Biochemist: The target is the divalent-cation tolerance protein from Enterobacterales: MIIAYSTAPNEKIANEIAHNLINAKLAACVNLIPQIKSIYHWNNEIIEDNEILMMIKSEKSKQQNLIDTLVKIHPYDTPEVIIIPIESGFKGYLNWIYNSLN

The starting design is a 78-residue minibinder: SEYPRLREENRREAARLPLEEQIEARRLYRRLLGSDDPAGLFAAHAAQGRYSPRMYEIVWSAYQIYQAFVDETRRARQ

This is the structural model for those sequences.
Amino acid sequence: MIIAYSTAPNEKIANEIAHNLINAKLAACVNLIPQIKSIYHWNNEIIEDNEILMMIKSEKSKQQNLIDTLVKIHPYDTPEVIIIPIESGFKGYLNWIYNSLN
Amino acid sequence: SEYPRLREENRREAARLPLEEQIEARRLYRRLLGSDDPAGLFAAHAAQGRYSPRMYEIVWSAYQIYQAFVDETRRARQ
Repeated sequence: MIIAYSTAPNEKIANEIAHNLINAKLAACVNLIPQIKSIYHWNNEIIEDNEILMMIKSEKSKQQNLIDTLVKIHPYDTPEVIIIPIESGFKGYLNWIYNSLN
Repeated sequence: SEYPRLREENRREAARLPLEEQIEARRLYRRLLGSDDPAGLFAAHAAQGRYSPRMYEIVWSAYQIYQAFVDETRRARQ
């Protein structure tokens, strides 16, 4: 099982992306965490963005297609797409993730 | 969908802008995506006259390309 993190510029776009991933069976669940602040260097400037954090629950067999789809549908040229493997969890929930995607 | 091709073309054009304008184009594009009145925001920014007309063309085109993609996706789901 995996978690993917990505960001969106606002709730409307986050919802559009989340629904796309769910309907495509690339994510079992997408949590939207509103009002994050992203601080980073870009083109020799410090940038501060207000964004939505998307926490995407999926499985390893979907990983590359999930990444490719996120990059394709995302409004940014270089979107944040990070994968974290789930080391362990409640088996009932992990089974639900698997069954939602298969 | 034309979205991947149109977006790539827009990205290439943006990369030809001076670095200062690349930074502002990215900033303005993200503000437009989050605005309740993107046309008003864009017009107000352009009226300041601080950046090239080409930068504003590229930014507005990027916004329209993405909005058309979102609209296309919604219609396909109905």

What does the site look like?

Structural biologist: The target offers a helical surface including Lys12, Ile13, Glu16 and Ile73, a loop from His74 to Asp77, and strands carrying Trp42, Ile47 and Asp49. All structures and outcomes here are computed predictions, not measurements. The starting binder, our first incumbent, has no reliable pose on the target.

Biochemist: How does p.Arg27Glu, in the binder's helix 2, fare?

Structural biologist: It ranks about the same, so the incumbent stays. The charge reverses, but neither version docks convincingly, leaving no contacts to compare.

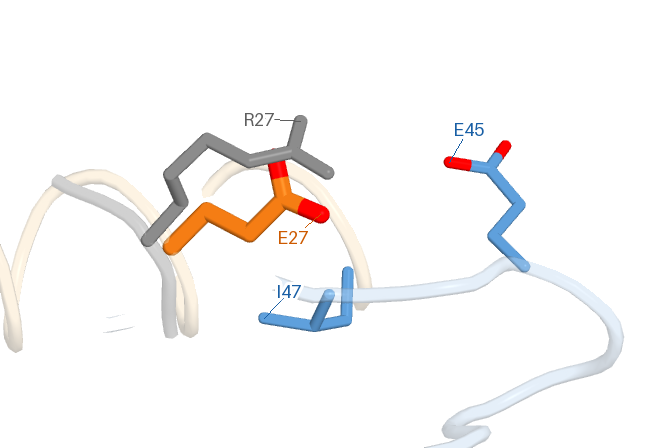
The p.Arg27Glu change with target Glu45 and Ile47, showing the old side chain in gray, the new in orange and target residues in blue. These views use one predicted model apiece and draw its polar contacts as dashes; only those that persist from model to model count as bonds in the text.

Biochemist: What about p.Arg7Leu + p.Arg30Trp, in helices 1 and 2?

Structural biologist: This candidate ranks lower and is dropped. Both arginines become hydrophobic residues, but without a dependable pose, contacts cannot explain the decline.

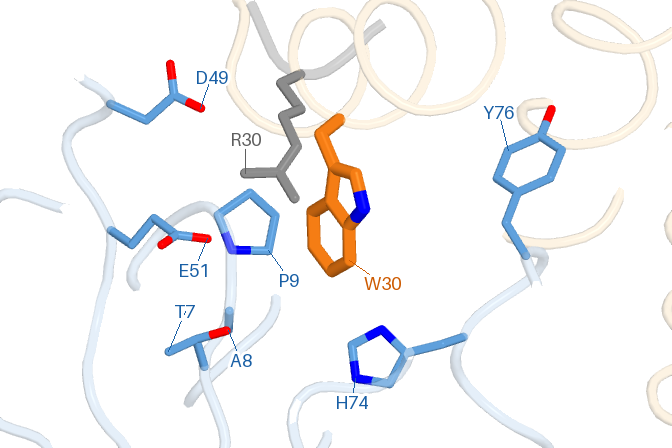
The p.Arg30Trp change with target residues including Pro9, Asp49 and Tyr76.

Biochemist: And p.Arg7Glu + p.Leu33Ile, in the same helices?

Structural biologist: It also ranks below the incumbent. One change reverses a charge and the other adds beta branching, which helices tend to disfavor. Placement stays uncertain, and neither can be blamed alone.

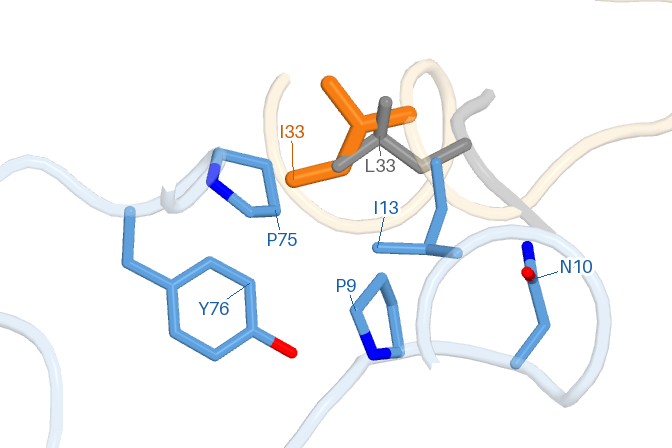
The p.Leu33Ile change with target Pro9, Asn10, Ile13, Pro75 and Tyr76.

Biochemist: What happens with p.Tyr29Gln + p.Arg74Lys, in helices 2 and 4?

Structural biologist: The pair ranks lower. It removes an aromatic ring at 29 while keeping the positive charge at 74, but there is no trustworthy interface to show which matters.

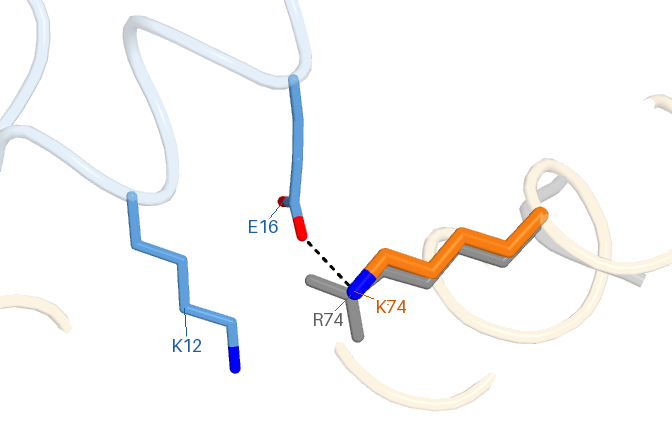
The p.Arg74Lys change with target Lys12 and Glu16.

Biochemist: How about p.Arg11Lys + p.Gln22Ile, in helices 1 and 2?

Structural biologist: The ranking is essentially unchanged. Exchanging one basic residue for another and an amide for a hydrocarbon leaves the pose unresolved.

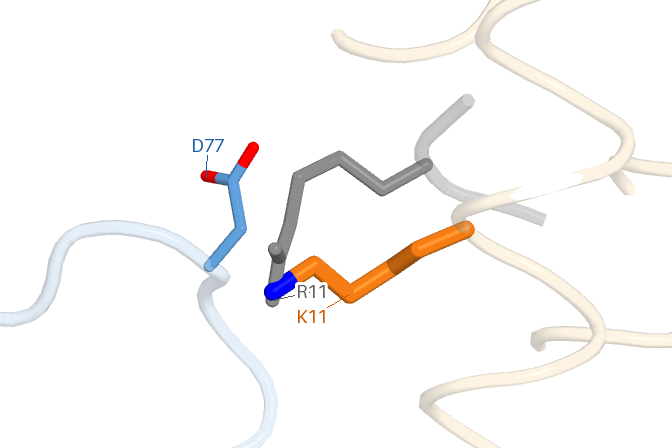
The p.Arg11Lys change with target Asp77.

Biochemist: And p.Ile23Val + p.Arg77Lys, in helices 2 and 4?

Structural biologist: It ranks level with the incumbent and is not kept. A pose does emerge, with binder Val23 against target Trp42 and Glu45, and binder Lys77 grazing target Asn20 and Asn23. Those contacts bring no clear advantage.

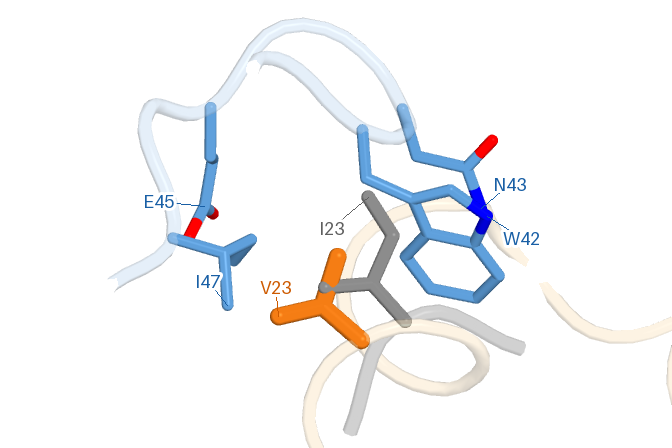
The p.Ile23Val change with target Trp42, Asn43, Glu45 and Ile47.

Biochemist: What does p.Ile23His do alone?

Structural biologist: It ranks about the same. With a polar ring replacing the aliphatic side chain, the binder still has no settled position.

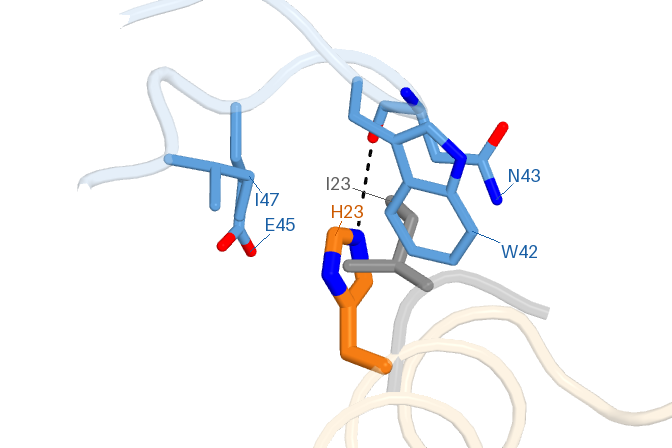
The p.Ile23His change with target Trp42, Asn43, Glu45 and Ile47.

Biochemist: What about p.Arg26Trp + p.Leu33Thr, both in helix 2?

Structural biologist: That candidate ranks lower. Position 26 trades charge for aromatic bulk, and 33 becomes smaller and more polar. The docking is too uncertain to supply a reason.

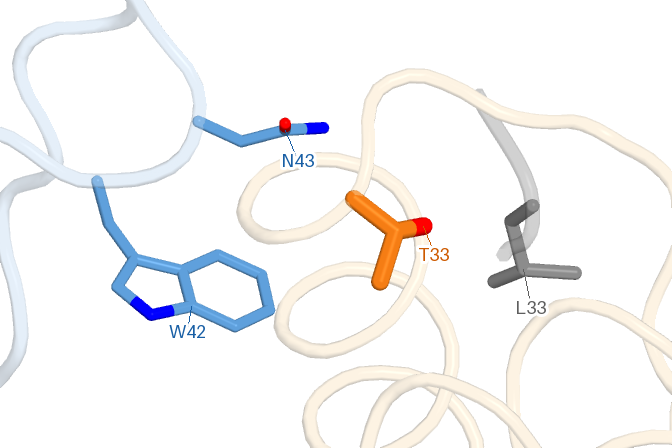
The p.Leu33Thr change with target Trp42 and Asn43, the old binder overlaid on the new pose.

Biochemist: And p.Arg30Ile, on that same helix?

Structural biologist: It ranks neither clearly higher nor lower. A shorter, nonpolar side chain here leaves the interface as undefined as before.

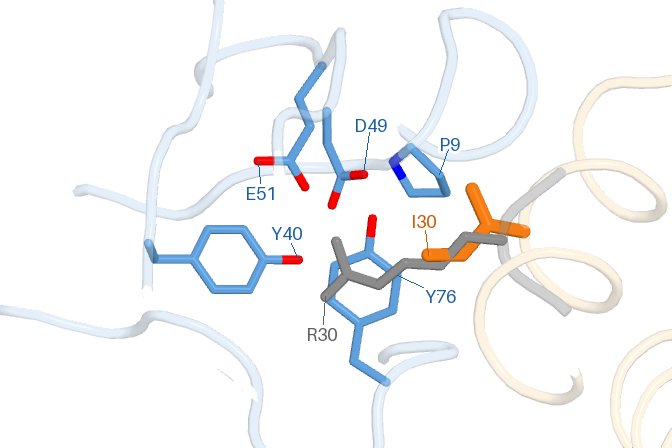
The p.Arg30Ile change with target Pro9, Tyr40, Asp49, Glu51 and Tyr76.

Biochemist: How does p.Tyr3Leu + p.Ile23Ala compare?

Structural biologist: It roughly ties with the incumbent. This binder can be placed, but its Leu3, in helix 1, makes no consistent contact, and its small Ala23 only brushes target Trp42.

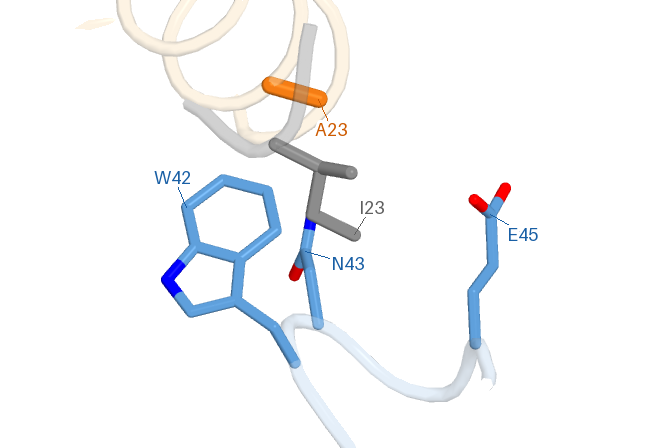
The p.Ile23Ala change with target Trp42, Asn43 and Glu45.

Biochemist: What about p.Arg74Ala, in helix 4?

Structural biologist: The rank holds steady, so the starting design remains the incumbent. A pose appears with the long, charged side chain removed, but binder Ala74 has no lasting contact with the target.

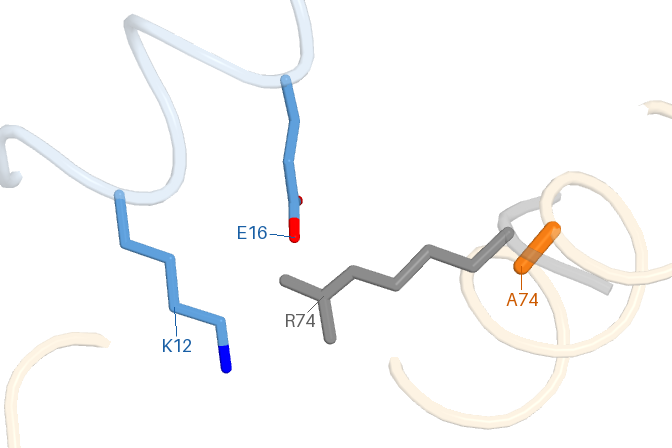
The p.Arg74Ala change with target Lys12 and Glu16.

Biochemist: And p.Thr73Met, one position along?

Structural biologist: It ranks far higher and becomes the incumbent. Where the start has no reliable pose, binder Met73 now rests against target Glu16 and Asn20. Methionine is longer and more flexible than beta-branched threonine and suits a helix better, so it may both steady helix 4 and reach the target's helical surface. Even polar neighbors like these have methylene groups to lean on.

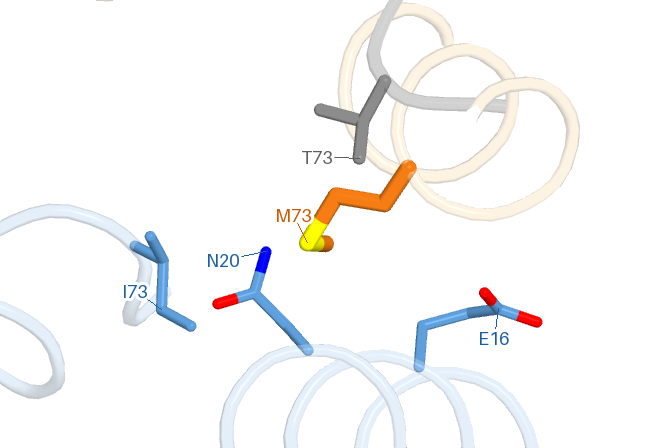
The p.Thr73Met change with target Glu16, Asn20 and Ile73.

Biochemist: With binder Met73 in place, what does p.Tyr66Trp + p.Arg77His do in helix 4?

Structural biologist: It ranks far lower. In the incumbent, binder Tyr66 nestles against target Ile13, His74 and Pro75 and hydrogen-bonds to the backbone of target Ile73. Binder Arg77 forms a salt bridge with target Glu16 and lies against target His19. After the changes, the pose is no longer reliable. Tryptophan is bulkier and lacks the hydroxyl, while histidine is shorter and mostly neutral, so either could be responsible.

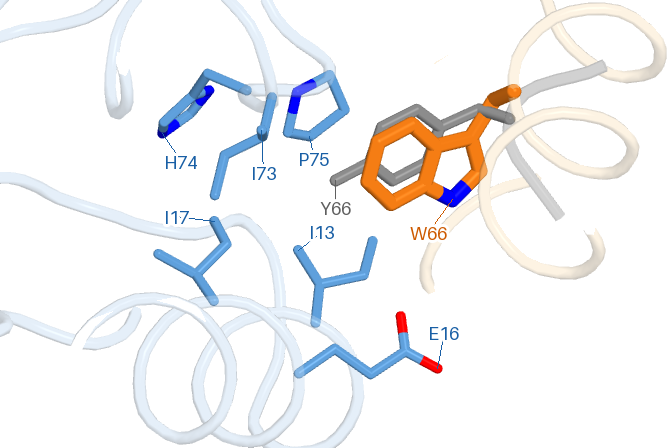
The p.Tyr66Trp change with target residues including Ile13, Ile73, His74 and Pro75.

Biochemist: What about p.Arg74Asn?

Structural biologist: This ranks lower and is set aside. Binder Arg74 sits near the like charge of target Lys12, but lies against target Glu16 and makes a backbone hydrogen bond to it. Asparagine keeps the packing and removes that potential repulsion, yet loses the hydrogen bond. That loss, or asparagine's poor fit in helices, may explain the result.

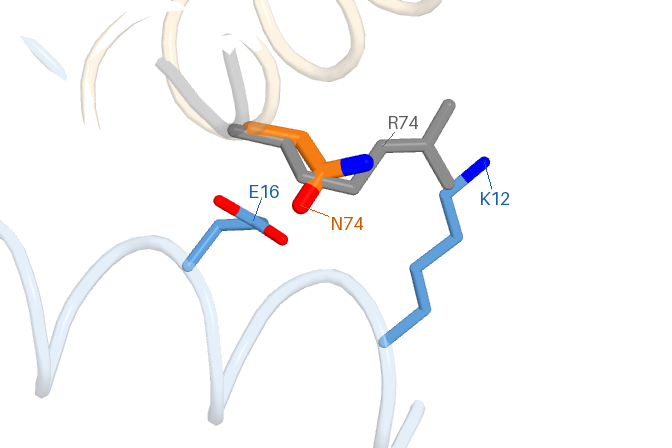
The p.Arg74Asn change with target Lys12 and Glu16.

Biochemist: And p.Met73Tyr + p.Arg74Asn?

Structural biologist: The pair ranks far below the incumbent. The pose shifts: binder Tyr73 meets target Lys72 and Ile73 instead of Glu16 and Asn20, and binder Asn74 just skims target Asn20. Binder Arg27 loses its salt bridge to target Glu45, and binder Tyr66 and Val70 part from target Ile13 and Lys12, respectively. In exchange, binder Ile23 touches target Glu45, and binder Arg26 gains packing and a hydrogen bond with target Tyr40. Since p.Arg74Asn alone costs less, the rigid ring at 73 probably adds to the damage.

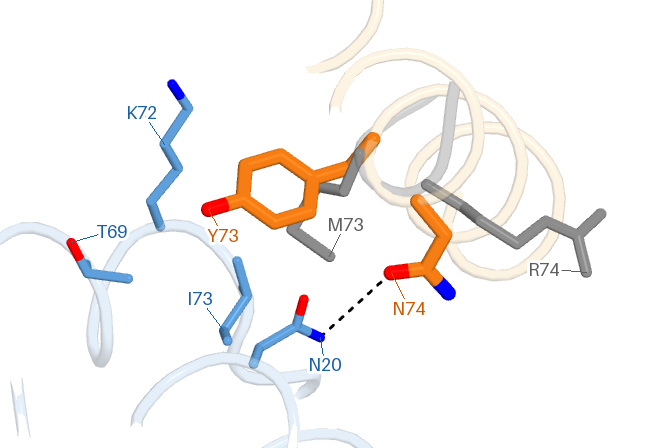
The p.Met73Tyr + p.Arg74Asn changes with target Asn20, Thr69, Lys72 and Ile73, the old binder overlaid on the new pose.

Biochemist: How does p.Arg27Ile + p.Gln67Met, in helices 2 and 4, fare?

Structural biologist: It ranks higher, and both changes join Met73 in the incumbent. Binder position 27 gives up its salt bridge with target Glu45 and settles against target Trp42. Binder Met67 lies along target Lys12, which the glutamine hardly reaches. Elsewhere, binder Tyr29 gains contact with target Pro75, while binder Ile23 leaves target Trp42. Better nonpolar packing against the indole ring and the lysine's carbon chain is a plausible reason, but neither change is isolated.

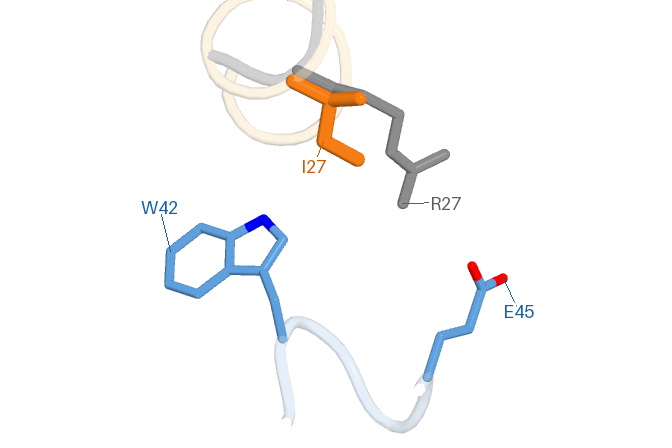
The p.Arg27Ile change with target Trp42 and Glu45.

Biochemist: What about p.Arg30Tyr + p.Tyr66Ile?

Structural biologist: It ranks much lower and is discarded. Binder Tyr30 keeps the arginine's contact with target Tyr76 and adds a hydrogen bond to the backbone of target Asp77, and binder Ile23 regains target Trp42. Binder Ile66, however, retains only target Pro75, losing target Ile13, His74 and the bond to the Ile73 backbone. Those losses look the likelier cause, though the paired change prevents a firm assignment.

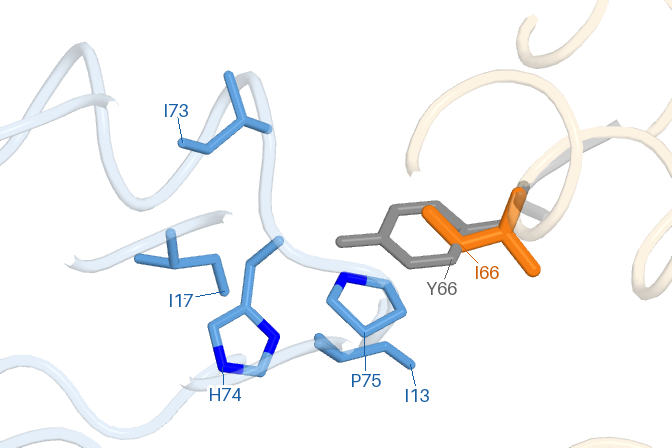
The p.Tyr66Ile change with target Ile13, Ile17, Ile73, His74 and Pro75.

Biochemist: How does p.Arg74Ala behave on this incumbent?

Structural biologist: It ranks about equally, so arginine stays. Alanine loses the packing against target Glu16 and the like charge near target Lys12, but preserves the backbone hydrogen bond to Glu16. Taken with the asparagine result, this suggests that helical backbone geometry matters more here than a long side chain.

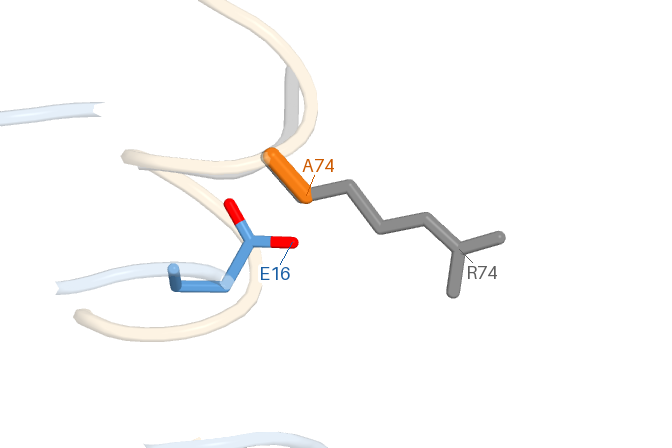
The p.Arg74Ala change with target Glu16.

Biochemist: And p.Arg26Lys + p.Ile27Arg, in helix 2?

Structural biologist: This candidate ranks higher and takes over as incumbent. Binder Lys26 leans on target Trp42, as the arginine it replaces does. The restored binder Arg27 keeps isoleucine's contact with target Trp42, extends to target Ile47 and forms a salt bridge with target Asp49, rather than its earlier partner, Glu45. Arginine's carbon stem and charged tip may suit this mixed aromatic and acidic patch, but its contribution cannot be separated from the lysine's.

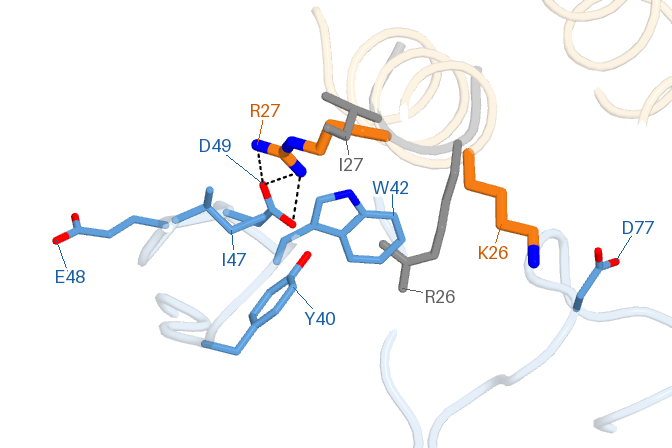
The p.Arg26Lys + p.Ile27Arg changes with target residues including Trp42, Ile47 and Asp49.

Biochemist: Which design is best overall?

Structural biologist: That one, which ranks far higher than the start. Its net changes are p.Arg26Lys + p.Gln67Met + p.Thr73Met, and its interface is predicted with confidence.

Its sequence is: SEYPRLREENRREAARLPLEEQIEAKRLYRRLLGSDDPAGLFAAHAAQGRYSPRMYEIVWSAYQIYMAFVDEMRRARQ

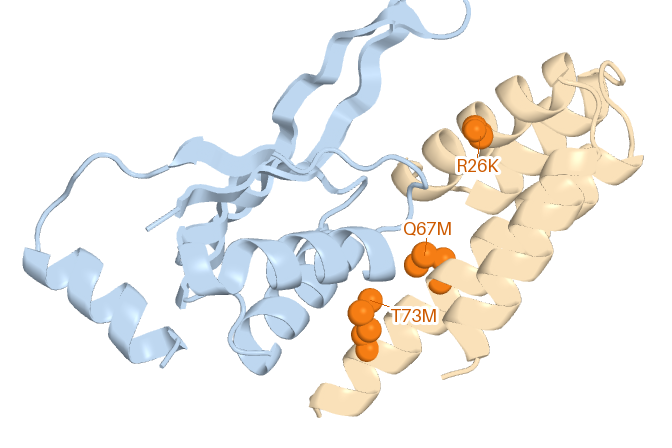
The whole final complex, with the target in pale blue, the binder in pale orange and side chains that differ from the start as orange spheres.

Biochemist: So what does this target want from a binder?

Structural biologist: On binder helix 4, the predictions favor flexible, nonpolar side chains against the target's helical surface. Met73, against target Glu16, has the clearest support, while Met67 and Val70 cover target Lys12. Complementary charges accompany them, binder Asp71 pairing with target Lys12 and binder Arg77 with target Glu16. Binder Tyr66 supplies a ring for target Ile13, His74 and Pro75, and a hydroxyl for the backbone of target Ile73, a residue that binder Phe69 also contacts.

On helix 2, they favor long basic residues at 26 and 27 against target Trp42, with binder Arg27 reaching target Asp49. Binder Tyr29, Arg30 and Leu33 line the target loop at Pro75 and Tyr76. From helix 1, binder Arg7 bonds to the backbone of target Lys72, and binder Arg11 pairs with target Asp77.

The predictions argue against asparagine at binder position 74, although alanine is tolerated. From paired changes, and so less firmly, they also disfavor tyrosine at 73, tryptophan or isoleucine at 66, histidine at 77, tryptophan at 26 or 30, and replacing binder Arg7, Tyr29 or Leu33.